Designing a minibinder for phosphoribosyl-ATP pyrophosphohydrolase

Target sequence: MTDPKTLTSVAEFHKTFQHPILDQPTIPAEKRCELRVSLIAEELKELEEAIQNKDLVEIADALCDIQYVLSGAVLEFGLKDKFNALFEEVQRSNMSKACKSVKEAEETMKYYKEEKGVDSYYKEVDGLFLVFREGDNKTLKSIYYSPADLKSIIEQ

Starting binder sequence: QSLPEILFDPERILLKVGKLGRRYRHLAPLTPGQEDAFFARTTEQMFEHMLEGAGLTGAPAGAIAEARAEFRALMRPEFDEIVREARAERARQ

The predicted pose of the binder on its target:
């Protein structure tokens, strides 16, 4: 799996202009952390203003800049070689909230009925099966949901 | 640590110069009066966002005023070069 261009392009920029790229997971000096936070915060304010002005070109520009300084933070926290795996683990966990089969959905519905006294139903959406609580239609997580484990990735 | 030392990190400034150029080119051509107005408005907006993003709006007013003036002075030659480059590009077309 290849690294995203949004990370590799910014790494090229940092390398060219001698901005920080750390090789190992690191919490840098407090002033560097404050800088990374402030860079993201100011680009977020630029996005808010562009939205207020209904200026789609400036919205796109601000979103690109948010991504640019976010990738810069990934590089300065020494996460360049791990960030793709970190993101994929978050994605895997988020997607594990949906059932992958009718069987999983039925097992999930049975669990909620038997253990929580909750009636539910499922719907198929693009090959996945979402379970919903009767009455208010709150999405119920698959019993096969598992949380992300980012610590083991950072520590590898 | 002074406001310029906190706010004028080389990476931040380099990115702001790039944004200034992109915003100018989106609006060009402009008259010289419109260029001056664009520069003043845009650098003011940039400085305000930098100050807010760094959590420094509560710094002494005199220090803020000095940093604002210093930011504008820092950006002026960059903007002049942006305008010169953009005019040359249009002249070739």
């Amino acid at each position: 799996m290849t690294d995203p261009k949004t990370l590799t392009s910014v790494a090229e920029f940092h390398k060219t202009f001698q901005h920080p790229i750390l090789d190992q997971p690191t919490i840098p000096a407090e002033k560097r952390c404050e800088l990374r936070v402030s860079l993201i915060a100011e680009e977020l304010k630029e996005l808010e203003e562009a939205i207020q002005n209904k200026d789609l070109v400036e919205i796109a520009d601000a979103l690109c800049d948010i991504q640019y300084v976010l990738s810069g933070a990934v590089l300065e926290f020494g996460l360049k070689d791990k960030f793709n795996a970190l993101f994929e683990e978050v994605q895997r966990s988020n997607m594990s909230k949906a059932c992958k089969s009718v069987k999983e959905a039925e097992e999930t519905m049975k669990y909620y009925k038997e253990e929580k006294g909750v009636d539910s139903y499922y719907k198929e959406v693009d090959g996945l099966f979402l379970v919903f609580r009767e009455g208010d239609n709150k999405t119920l997580k698959s019993i096969y949901y598992s949380p992300a484990d980012l610590k083991s990735i950072i520590e590898q | 640590q002074s406001l310029p030392e906190i706010l004028f990190d080389p990476e931040r400034i380099l990115l702001k110069v790039g944004k200034l150029g992109r915003r100018y080119r989106h609006l060009a051509p402009l008259t010289p009066g419109q260029e001056d107005a664009f520069f003043a408005r845009t650098t003011e907006q940039m400085f305000e966002h930098m100050l807010e993003g760094a959590g420094l709006t509560g710094a002494p007013a005199g220090a803020i005023a000095e940093a604002r003036a210093e930011f504008r002075a820092l950006m002026r030659p960059e903007f002049d070069e942006i305008v010169r480059e953009a005019r040359a590009e249009r002249a070739r077309q």

All structures and binding outcomes here are computed predictions, not measurements.

Round 1 changes the starting binder, the first baseline, from R to I at position 22 and Q to A at 45. R22 forms salt bridges with target D61 and D65, and Q45 hydrogen-bonds to target E49. Might this weaken binding?

Result: Yes, predicted binding is weaker. No reliable bound structure emerges, but neither new side chain could keep those polar bonds.

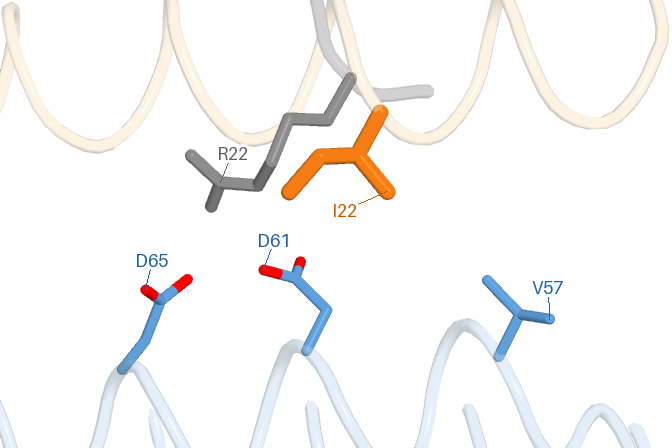
R to I at position 22 near target V57, D61 and D65, with the old side chain gray, the new one orange and target residues blue. Only one of the repeated predictions is pictured each time, with dashes for its possible hydrogen bonds; the discussion ignores those that don't recur across predictions.

Round 2 tries H to R at position 26 and E to Y at 52. H26 rests against target V57, while E52 grazes target K45. Is there a binding penalty?

Result: No, a predicted gain, and this becomes the baseline. R26 keeps V57 and adds salt bridges to target D55 and E58, while Y52 packs against K45. Both the added charge and the aromatic surface may help.

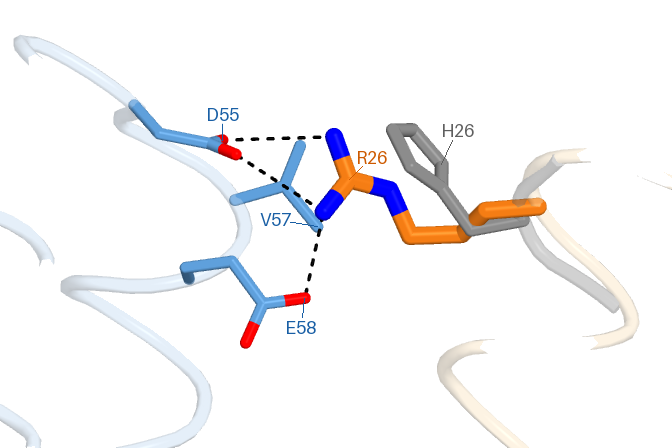
H to R at position 26, with target D55, V57 and E58.

Round 3 makes E to R at position 11, K to R at 16 and R to T at 26. E11 contacts target H14, H19 and R36, K16 pairs with target E42, E43 and E46, and R26 holds its new partners. Good or bad for binding?

Result: Very bad, as modelled. R11 trades H14 and R36 for target E76, R16 loses E46, and T26 only brushes V57. Losing the salt bridges at 26 is one plausible cause.

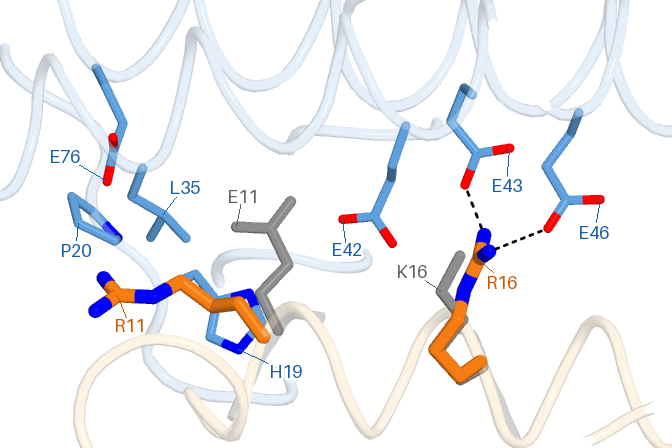
E to R at position 11 and K to R at 16, with target H19, E42, E43, E46 and E76.

Round 4 tries D to V at position 9 and G to T at 53. Loop residue D9 pairs with target R32 and touches L35, while G53 skims target S38, A41 and E42. Is this a poorer binder than the baseline?

Result: Yes, it is predicted to be poorer. V9 keeps only L35, and binder E11 leaves H14 and R36 for R32. T53 packs against A41 and hydrogen-bonds to E42, though its branched side chain may fit this close approach badly.

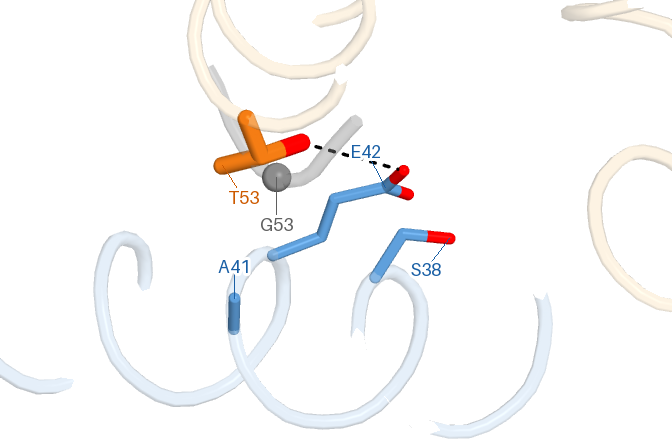
G to T at position 53, with target S38, A41 and E42.

Round 5 makes K to N at position 19 and Y to E at 52. K19 bridges target E43, E46, D61 and D65, and Y52 lies against target K45. Claim: this variant beats the baseline. Agree or disagree?

Result: Disagree; predicted binding is far worse. N19 hardly reaches D65, and E52 hardly reaches K45. A short, neutral side chain at 19 probably leaves the acidic cluster poorly compensated.

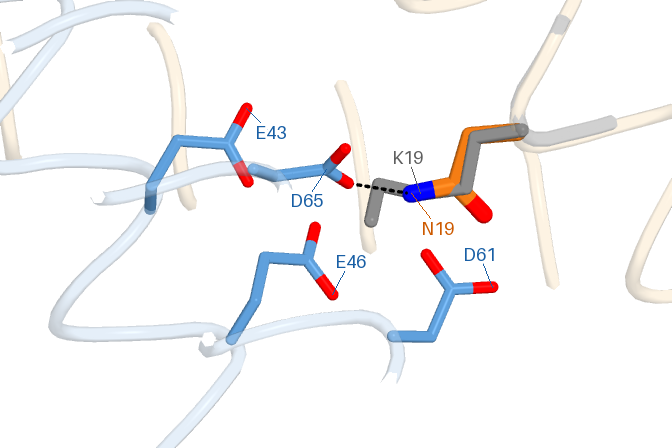
K to N at position 19, with target E43, E46, D61 and D65.

Round 6 tries L to M at position 14, M to N at 50 and Y to Q at 52. L14 packs against target F13 and F17, M50 grazes target E42, and Y52 covers target K45. Would you expect weaker binding?

Result: Yes, much weaker in the prediction. M14 and N50 keep similar contacts, but Q52 only brushes K45. Losing the tyrosine is a suspect shared with round 5.

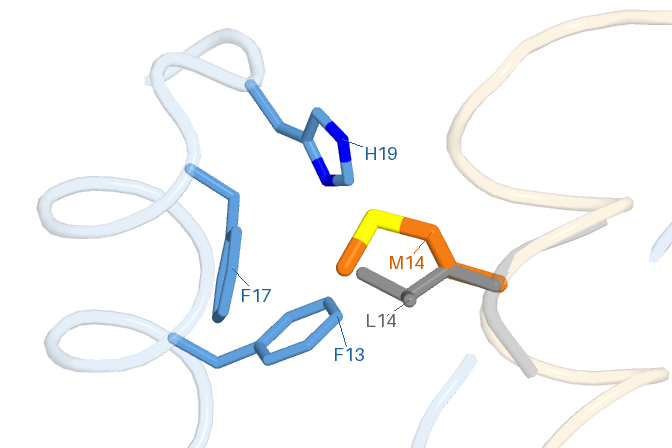
L to M at position 14, with target F13, F17 and H19.

Round 7 makes D to L at position 9, R to K at 12 and G to T at 53. D9 contacts target R32 and L35, R12 bonds to target S38 and E42 while lying on L39, and G53 sits near that same helix. Any binding penalty?

Result: Yes, a large predicted one, with no dependable pose to inspect. Lysine keeps the charge at 12 but may not reproduce arginine's hydrogen bonds, and T53 also featured in round 4's loss.

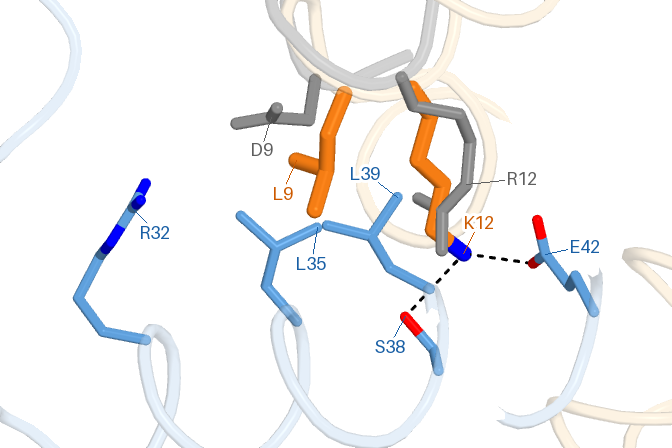
R to K at position 12 and D to L at 9, with target R32, L35, S38, L39 and E42.

Round 8 tries K to R at position 16 and G to F at 53. K16 pairs with target E42, E43 and E46, and G53 lightly touches target S38, A41 and E42. Does this help or hurt?

Result: It hurts predicted binding greatly. R16 keeps the same partners. F53 presses on S38, A41, E42 and K45, while binder R12, K19 and H49 lose contacts, suggesting that the ring wedges the helices apart.

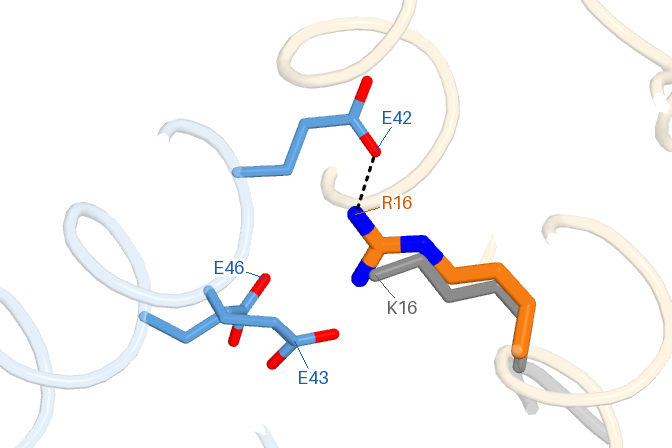
K to R at position 16, with target E42, E43 and E46.

Round 9 makes L to A at position 14, K to E at 16 and R to E at 26. L14 touches target F13 and F17, K16 pairs with the acids around target E43, and R26 with target D55 and E58. Is the variant a poorer binder?

Result: Yes, computed binding is poorer. A14 retains only faint contact, E26 loses its salt bridges, and E16 sits close to E42 and E43, where like charges probably repel.

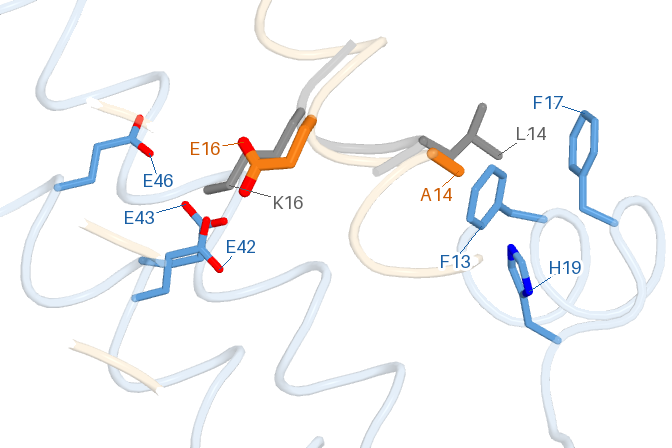
K to E at position 16 and L to A at 14, with target F13, F17, E42, E43 and E46.

Round 10 tries D to Y at position 9 and H to N at 49. D9 contacts target R32 and L35, while H49 packs along target K45, E46 and E49, hydrogen-bonding to the glutamates. Claim: this improves on the baseline. Do you agree?

Result: Agree, it is predicted to bind better and becomes the baseline. Y9 rests on L35, and binder E11 switches to R32, as in round 4. N49 keeps the hydrogen bond to E49 and packing on K45 and E46. These contacts do not clearly explain the gain.

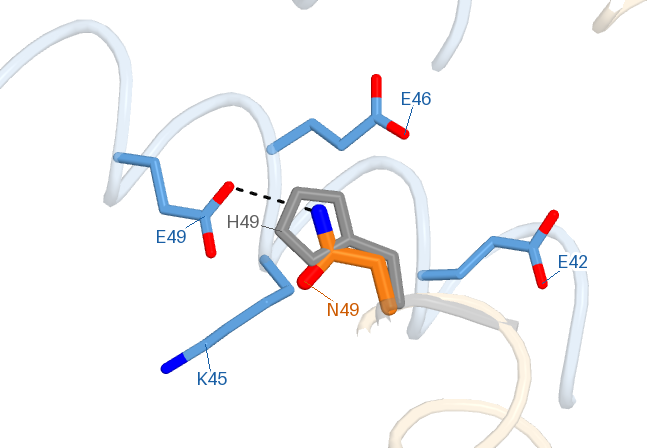
H to N at position 49, with target E42, K45, E46 and E49.

Round 11 makes R to H at position 26 and Y to A at 52. R26 engages target D55, V57 and E58, and Y52 target K45. Could this make a weaker binder?

Result: Yes, a far weaker one by prediction. H26 keeps only V57, and A52 still touches K45 with a much smaller side chain. This supports the value of round 2's mutations without separating them.

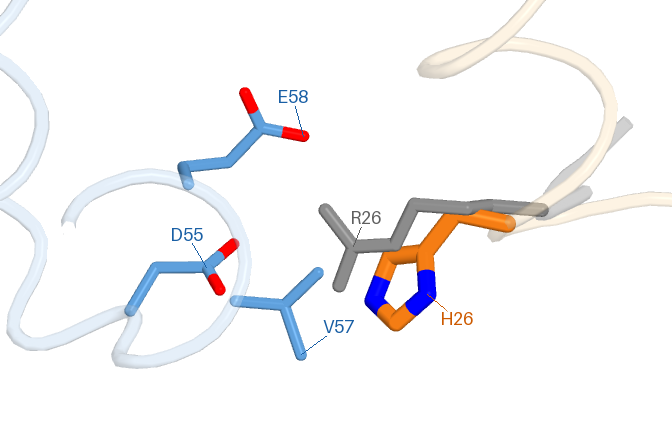
R to H at position 26, with target D55, V57 and E58.

Round 12 tries K to R at position 16 and A to V at 54. K16 bridges target E42, E43 and E46, and A54 grazes target S38. Any cost to binding?

Result: No real predicted cost or gain, so the baseline stays. R16 swaps E42 for target D65, and V54 remains peripheral. Either positive residue seems acceptable at 16, pointing to the other mutations in rounds 3 and 8.

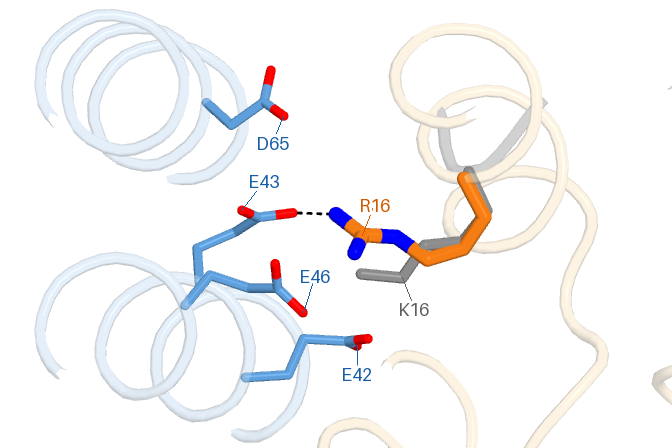
K to R at position 16, with target E42, E43, E46 and D65.

Round 13 makes K to R at position 19 and N to F at 49. K19 pairs with target E43, E46, D61 and D65, and N49 hydrogen-bonds to target E49. Good or bad?

Result: Neither, as modelled, and the baseline stands. R19 keeps its salt bridges except to D61, which it still touches. F49 packs against target K45, E46 and E49, perhaps offsetting the lost hydrogen bond.

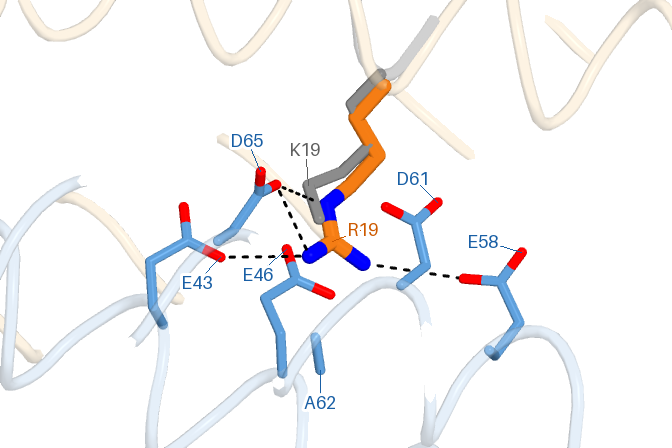
K to R at position 19, with target E43, E46, D61 and D65.

Round 14 tries L to S at position 14, K to R at 16 and D to V at 80. L14 lies on target F13 and F17, K16 pairs with target E42, E43 and E46, and D80 has no lasting target contact. Is this poorer than the baseline?

Result: No, it is predicted to be better and becomes the baseline. S14 just brushes F13, R16 keeps the same partners, and V80 makes no lasting contact. Binder L15 shifts from target Y68 to V69, and N49 gains a hydrogen bond to E46. The binder may settle differently, but no single mutation can be credited.

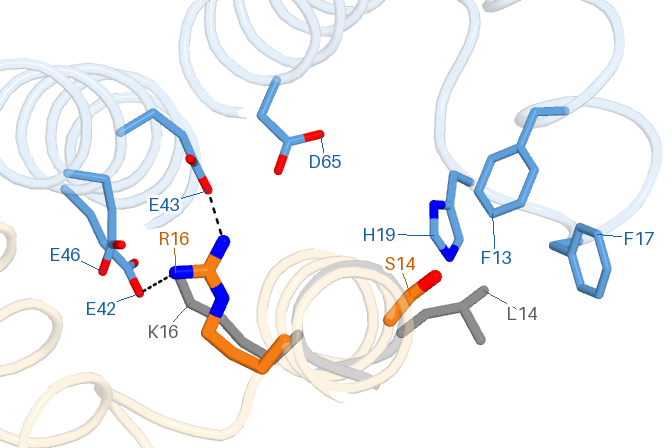
K to R at position 16 and L to S at 14, with target F13, F17, E42, E43 and E46.

Round 15 makes G to A at position 18 and A to V at 54. G18 has no persistent target contact, and A54 skims target S38. Claim: this binds better than the baseline. Agree or disagree?

Result: Disagree; predicted binding is about equal, and neither mutation is kept. Binder R26 gains a salt bridge to target D61, but A18 and V54 add no contacts, which probably explains the tie.

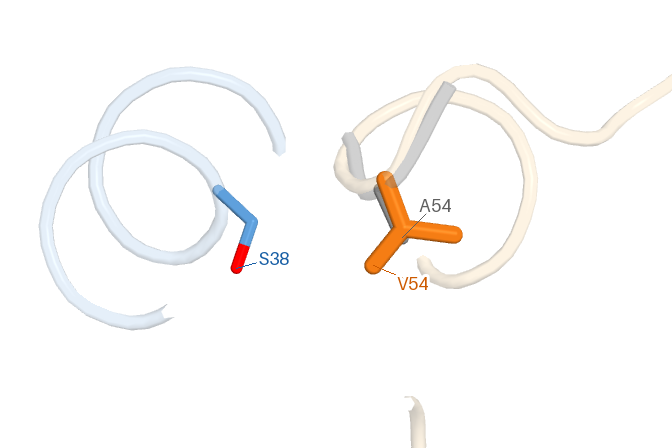
A to V at position 54, with target S38.

Round 16 tries G to A at position 53 and A to V at 86. G53 grazes target S38, A41 and E42, while A86 makes no stable target contact. Might binding weaken?

Result: No, it is predicted to be about equivalent, and the baseline holds. A53 packs against A41 and E42, and V86 adds no contact. A methyl group seems to fit where threonine and phenylalanine may crowd.

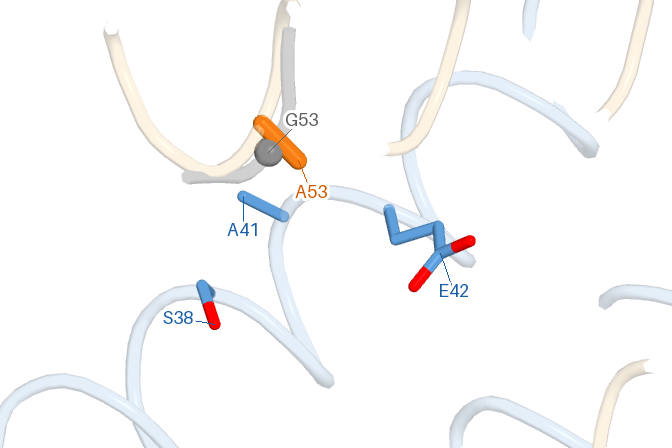
G to A at position 53, with target S38, A41 and E42.

The best design is that of round 14, predicted to bind far better than the start. It carries Y9, S14, R16, R26, N49, Y52 and V80.

Final binder sequence: QSLPEILFYPERISLRVGKLGRRYRRLAPLTPGQEDAFFARTTEQMFENMLYGAGLTGAPAGAIAEARAEFRALMRPEFVEIVREARAERARQ

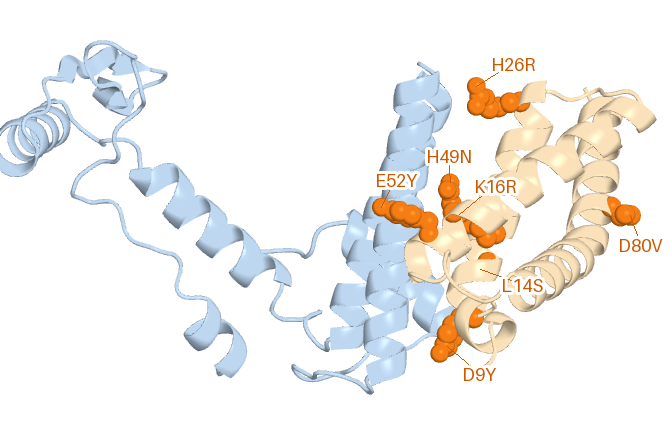
The final complex, with the target pale blue, the binder pale orange and side chains that differ from the start as orange spheres.

The predictions favor long, positive side chains along the binder's second helix, at 12, 16, 19, 22, 23 and 26, facing target E42, E43, E46, D55, E58, D61 and D65. Lysine or arginine serves at 16 and 19, while the best design has arginine at the others. On the third helix, they favor tyrosine at 52 against target K45, hydrogen-bonding residues at 45 and 49 near target E46 and E49 (though phenylalanine appears tolerated at 49), and glycine or alanine at 53. At the edge, binder Y9 and L15 rest on target L35 and V69 and binder E11 pairs with target R32, while a large hydrophobic residue at 14 seems unnecessary.

Although mutations were always tested in combination, the predictions argue against neutralizing or reversing the positive charges, replacing Y52, or adding bulk at 53.